# Fitting a nanobody to Haloferax sigma-70

The nanobody covers a patch of Haloferax RNA polymerase subunit sigma-70 formed by an N-terminal helix, the end of another helix and nearby loops. Hydrophobic side chains lie among charged ones across this surface.

Target sequence: MDSNIITEVYALPERLGLPYAFTRIDAVYIWTLGGYQVARNPDDYPIFVAVLESDVSSWQSFFEEYHIPSAFERQPETEVEGPLQVVLEPRPNLSTTTVEGHPVITLQETLEYARENSCHFGSAIPVLQEQYDATEE

Starting nanobody (VHH): QVQLQESGGGLVQAGGSLRLSCKASGITVSDVITTWYRQAPGKERELVALIFSNGYTSTVDSVKGRFTISRDNVQNTVYLEMNNLKPEDTAVYYCNAFNALLKEDYWGQGTQVTVSS

All structures and outcomes here are computed, and none has been confirmed by experiment. Numbering runs sequentially along each chain, with no antibody scheme. Every substitution is in the binder, and each variant is compared with its parent, the best design so far.

## CDR2 and CDR3 along the N-terminal helix

What do Asn54Arg and Tyr56Ile do in CDR2?

They are predicted to diminish binding, so the parent stays. Both original residues rest against target Ile5, and binder Tyr56 also reaches target Pro83. The variant cannot be placed reliably, leaving its contacts unknown.

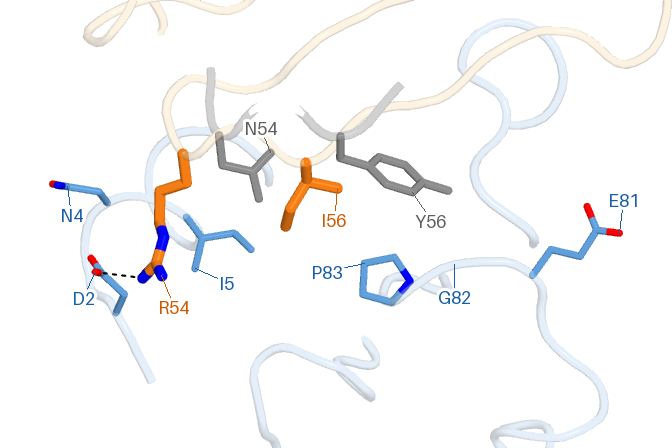
Asn54Arg and Tyr56Ile near target Ile5 and Pro83, with old side chains gray, new ones orange and target residues blue. Only one of the repeated predictions is pictured each time, with dashes for its possible hydrogen bonds; the description keeps to bonds found in a majority of the models.

How does a variant with Ser53Thr, Asn54Val and Ala100His fare?

Predicted binding is weaker. In the parent, Ser53 hydrogen-bonds to target Glu8, Asn54 meets target Ile5, and CDR3's Ala100 lies against target Thr7 and Glu8. Branched or larger side chains may crowd the helix, though no dependable structure confirms this.

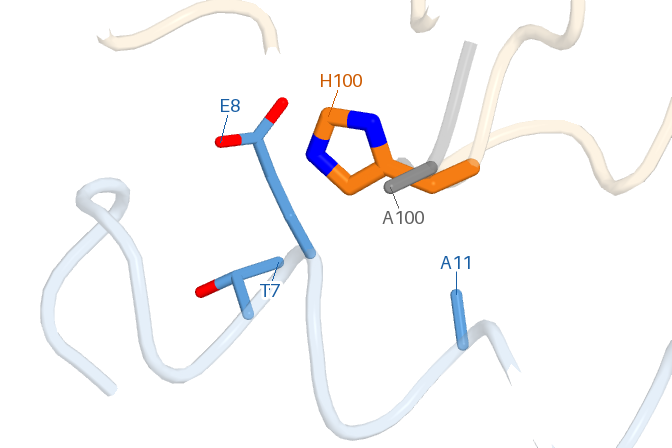
Ala100His beside target Thr7, Glu8 and Ala11.

What about Asn54Gly, Phe98Ser and Asp105Leu?

This set is computed to be highly unfavorable, and its placement is uncertain. It removes the side chain touching target Ile5, the CDR3 ring covering target Ala11 and Arg15, and the carboxylate paired with that arginine. Any of these losses could matter.

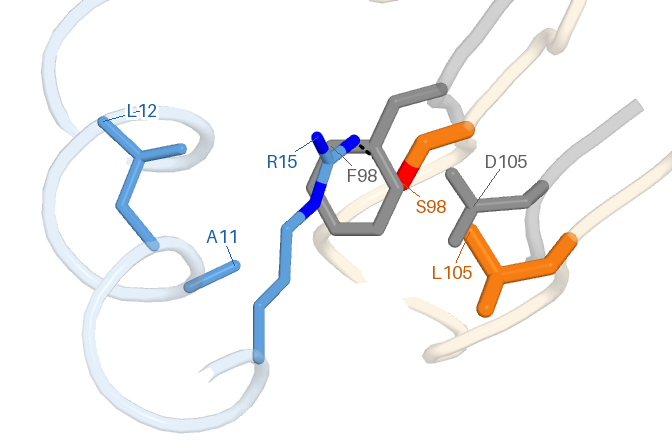
Phe98Ser and Asp105Leu near target Ala11, Leu12 and Arg15.

## Between the two helices

Does pairing Ser58Leu with Phe98Trp change anything?

It is expected to hurt. Binder Ser58, in CDR2, hydrogen-bonds to target His67, which a leucine side chain cannot do. Without a trustworthy pose, that loss cannot be separated from enlarging the ring over target Ala11 and Arg15.

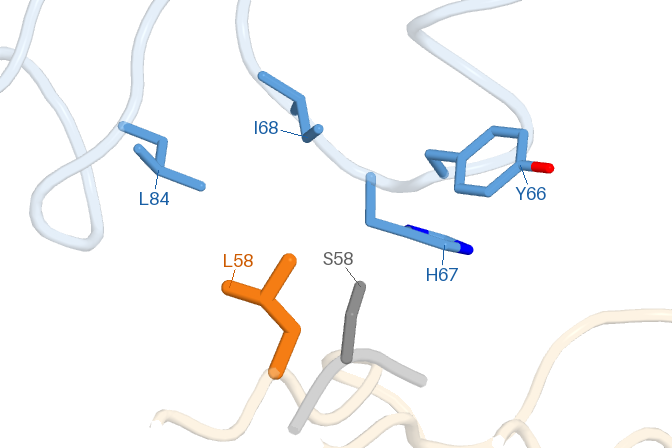
Ser58Leu beside target Tyr66, His67 and Ile68.

What follows from Leu50Trp and Lys103Ser?

The pair is predicted to be deleterious. The parent's Leu50, in CDR2, sits against target Tyr66, while CDR3's Lys103 only grazes target Glu14 and Gly101. Tryptophan may be too bulky beside the tyrosine, but the new arrangement is unresolved.

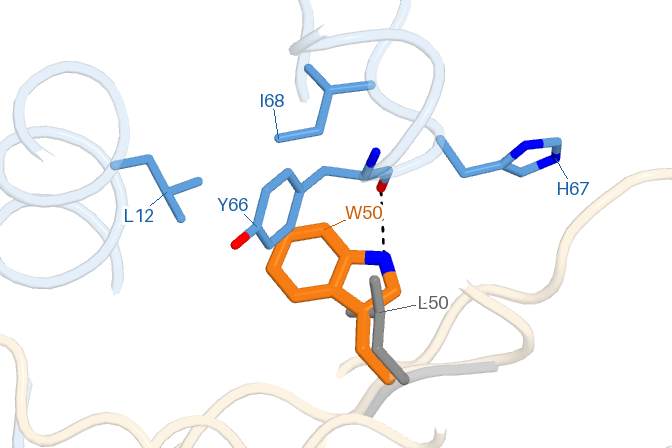
Leu50Trp near target Leu12, Tyr66 and Ile68.

And Phe52Ser, Asn54Tyr and Thr59Ile, all in CDR2?

Predicted binding is much weaker, with no settled pose, and the starting design remains the parent. Binder Phe52 nestles among target Ile5, Glu8, Leu12 and Ile68, whereas Asn54 meets only target Ile5 and Thr59 skims target His67. Losing the central ring is a plausible cause.

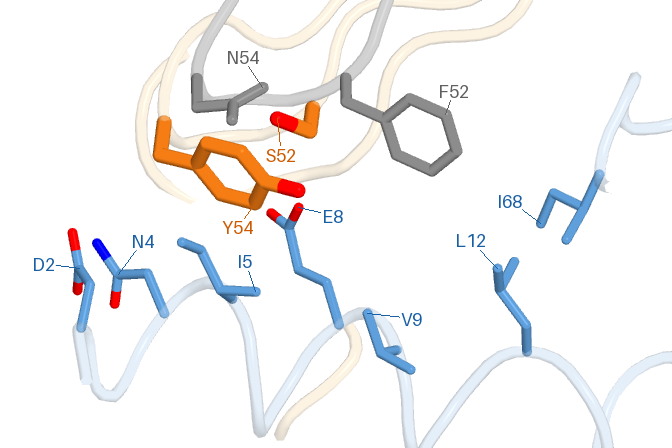
Asn54Tyr and Phe52Ser near target Ile5, Glu8, Leu12 and Ile68.

## Both ends of the N-terminal helix

What happens with Tyr56Ser and Phe98Trp?

They are predicted to boost binding, and this variant becomes the parent. Binder Trp98 keeps the contacts with target Ala11 and Arg15 and adds Leu12. Binder Ser56 gives up target Pro83 and scarcely reaches Ile5, while binder Ala100 loses target Thr7. The broader ring probably outweighs these losses, although it was not enough alongside Ser58Leu.

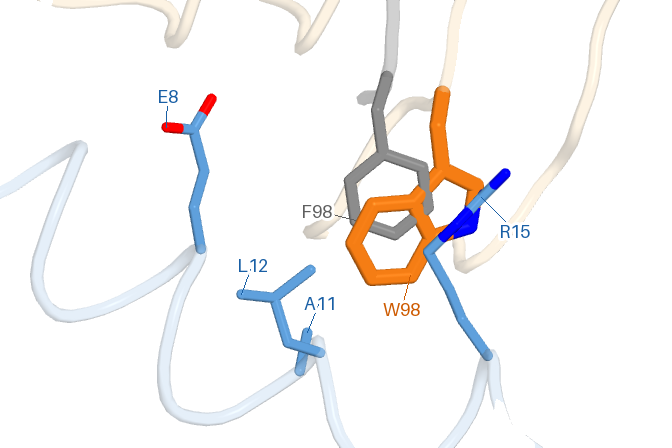
Phe98Trp beside target Ala11, Leu12 and Arg15.

How do Ile33Leu, Ser56Trp and Lys103Arg affect this parent?

The combination is computed to be favorable, and all three are carried forward. Binder Trp56 spreads across target Ile5, Pro42, Tyr45, Pro83 and Leu84, a largely hydrophobic surface that serine cannot span. Binder Arg103 trades a hydrogen bond to the backbone of target Gly101 for packing and a salt bridge with Glu14. In CDR1, Leu33 makes a backbone hydrogen bond with target Glu8, where isoleucine simply packed.

Elsewhere, binder Phe52 gains target Leu84, and framework Asp61 comes near the like-charged target Glu81. No single substitution can take the credit.

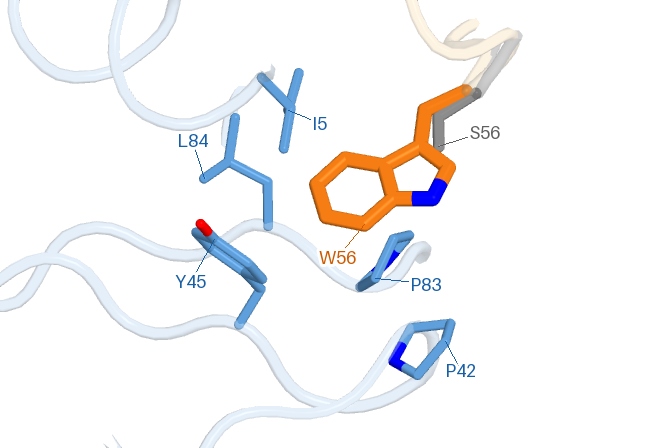
Ser56Trp among target Ile5, Pro42, Tyr45, Pro83 and Leu84, with the old binder laid onto the new pose.

What comes of Phe52Tyr, Ser53Val and Arg103Val?

They are expected to hurt badly, and no reliable complex emerges. The valines remove a hydroxyl suited to target Glu8 and the charge paired with target Glu14. Tyrosine may also push a polar group toward the hydrophobic target Ile5 and Leu84.

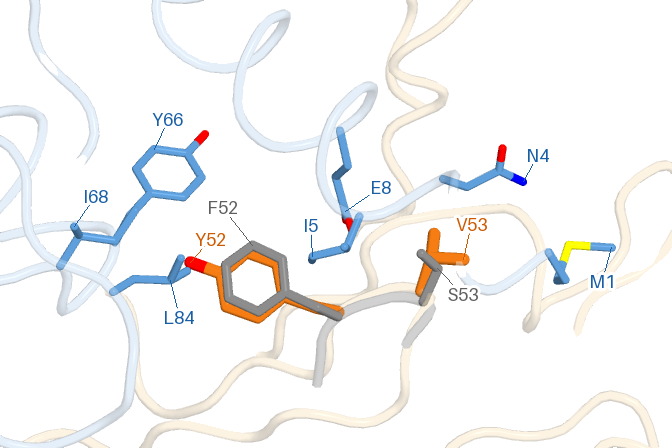
Phe52Tyr and Ser53Val near target Ile5, Glu8 and Leu84.

What if Trp56Tyr, Trp98Phe and Arg103Lys restore the starting residues?

Predicted binding is weaker, so the parent is kept. Binder Tyr56 holds only target Ile5, binder Phe98 loses target Leu12, and binder Lys103 returns from target Glu14 to the Gly101 backbone. This supports the larger rings and the salt bridge as a group.

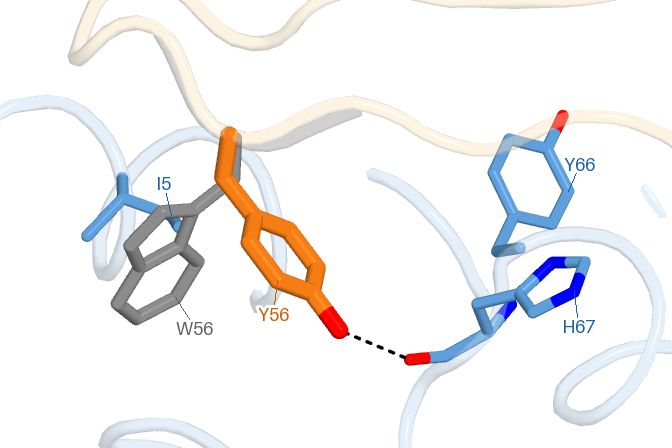
Trp56Tyr with target Ile5, Tyr66 and His67, the old binder overlaid on the new pose.

Do Asn54Arg and Leu101Gly make a difference?

They are computed to be unfavorable. Binder Arg54 retains target Ile5 and adds a salt bridge to Asp2, while CDR3 position 101 brushes target Thr7 before and after. These contacts do not explain the decline.

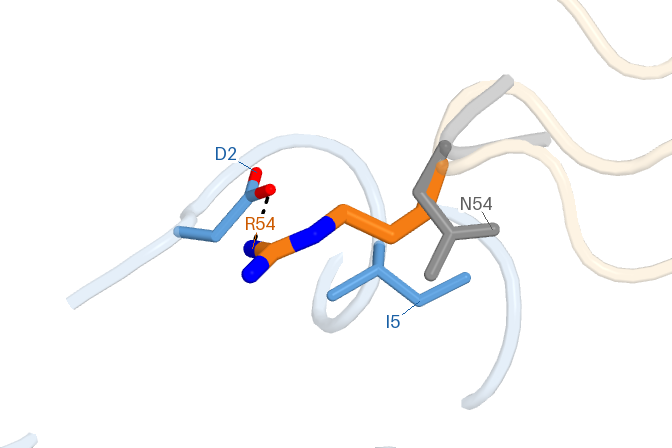
Asn54Arg beside target Asp2 and Ile5.

## Around target Glu8 and the neighboring hydrophobic patch

How do Ser53Arg, Leu101Ile and Arg103Thr fare together?

They are predicted to diminish binding sharply, leaving the binder's position unclear. Arginine may not fit where the small serine bonds to target Glu8, and threonine cannot keep the salt bridge to target Glu14. Binder Leu101 has only a glancing contact with target Thr7 to lose.

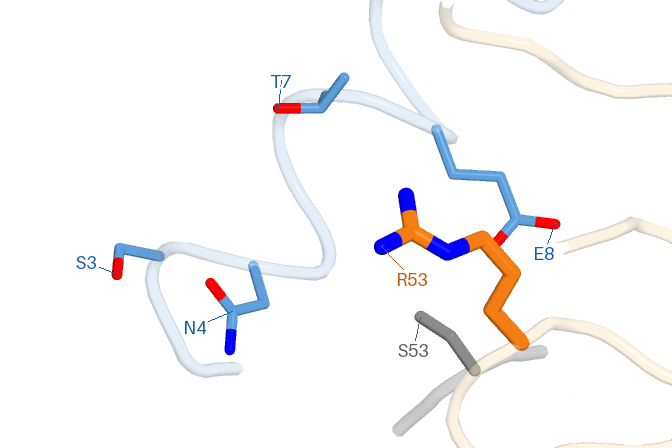
Ser53Arg near target Asn4, Thr7 and Glu8.

What is the effect of Leu33Asp with Trp98Phe?

It is predicted to be strongly deleterious. Aspartate brings negative charge to a position that bonds with target Glu8, and phenylalanine earlier fell short of target Leu12. Repulsion and reduced packing are reasonable guesses, since the variant has no credible pose.

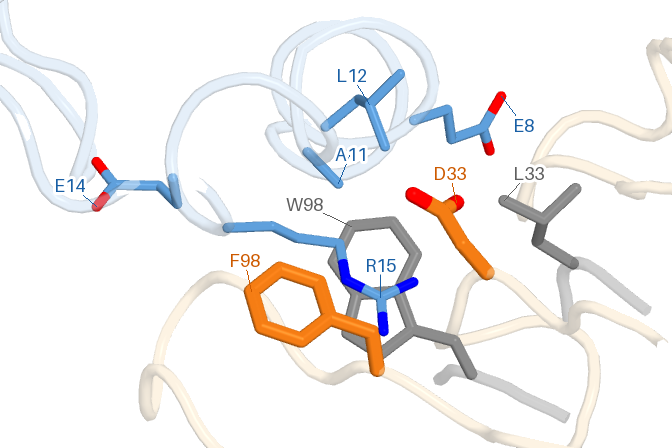
Trp98Phe and Leu33Asp near target Glu8, Leu12 and Arg15.

Where do Val32Ile and Phe52Ile lead?

Predicted binding is far weaker, and the parent again stays. CDR1's Val32 hardly meets target Glu8, whereas binder Phe52 presses on target Ile5, Glu8 and Leu84. The new contacts are uncertain, but isoleucine may be unable to fill the ring's space.

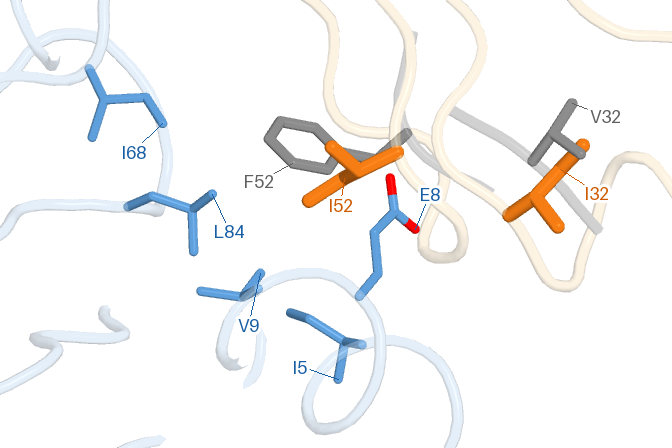
Phe52Ile and Val32Ile near target Ile5, Glu8 and Leu84.

What about Ser30Tyr with Phe52Trp?

The pair is predicted to boost binding greatly and gives the new parent. Binder Trp52 keeps target Ile5, Glu8 and Leu84 and adds Val9 and Ile68. In CDR1, Tyr30 just brushes target Ser3, where serine had no steady partner. Fuller hydrophobic packing by the tryptophan is the likelier explanation, though neither substitution is tested alone.

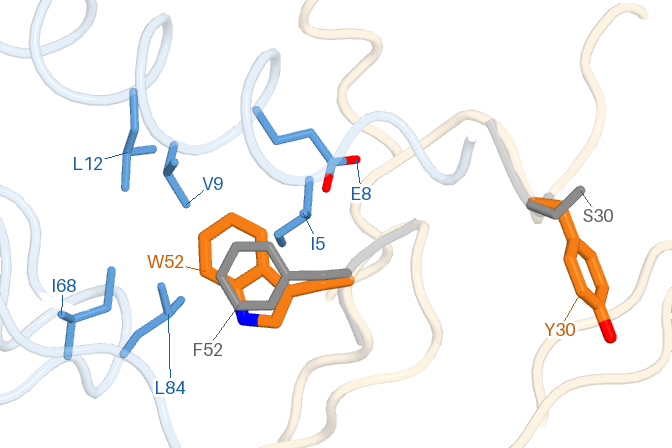
Phe52Trp and Ser30Tyr with target Ile5, Val9, Ile68 and Leu84.

How does this parent respond to Trp56Leu and Asp105Asn?

The change is computed to be very unfavorable and is not kept. Binder Leu56 makes no lasting contact with the patch that tryptophan covered, and binder Asn105 reduces the salt bridge with target Arg15 to a hydrogen bond. Binder Trp52 also exchanges target Leu84 for Leu12. Lost packing and lost charge may both contribute.

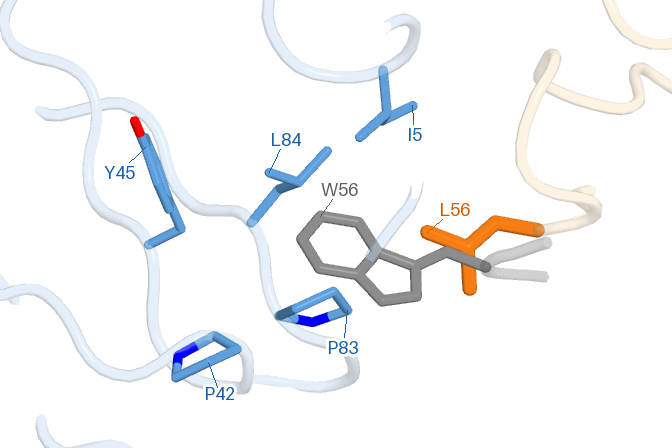
Trp56Leu near target Ile5, Pro42, Tyr45, Pro83 and Leu84.

## The interface as a whole

Which design comes out best?

It carries Ser30Tyr, Ile33Leu, Phe52Trp, Tyr56Trp, Phe98Trp and Lys103Arg, and its predicted binding is far stronger than the starting design's, with a confidently modelled interface.

Final sequence: QVQLQESGGGLVQAGGSLRLSCKASGITVYDVLTTWYRQAPGKERELVALIWSNGWTSTVDSVKGRFTISRDNVQNTVYLEMNNLKPEDTAVYYCNAWNALLREDYWGQGTQVTVSS

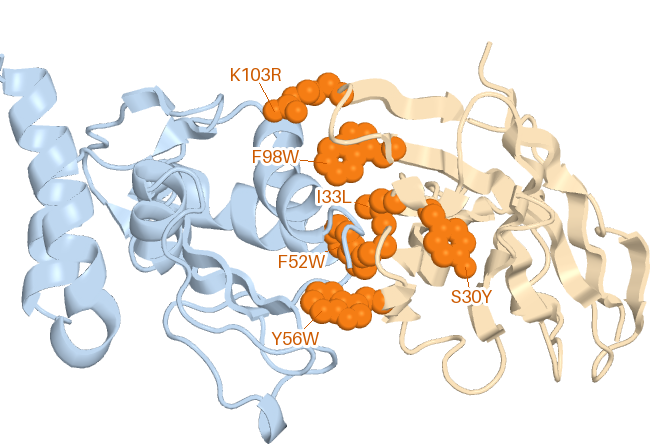
The whole final complex, with the target pale blue, the binder pale orange and side chains that differ from the start as orange spheres.

What does this target want from a binder?

The predictions favor broad aromatic side chains at three binder positions. Trp52 sits among target Ile5, Val9, Ile68 and Leu84; Trp56 extends to target Pro42, Tyr45 and Pro83; and Trp98 covers target Ala11, Leu12 and Arg15. Binder Leu33, Leu47 and Leu50 add packing against target Tyr66.

Around this core, they favor small hydrogen-bonding residues and complementary charges. Binder Ser53 and Ser58 bond to target Glu8 and His67, respectively, while binder Arg103, Asp105 and Lys64 pair with target Glu14, Arg15 and Glu81.

They disfavor variants that shrink the three tryptophans, enlarge those serines, put an acid beside target Glu8 or remove the charge at binder position 103 or 105. Every variant replacing binder Asn54 also has weaker predicted binding, even one that gains a salt bridge. Because the substitutions always come in groups, each preference for a single position remains an inference.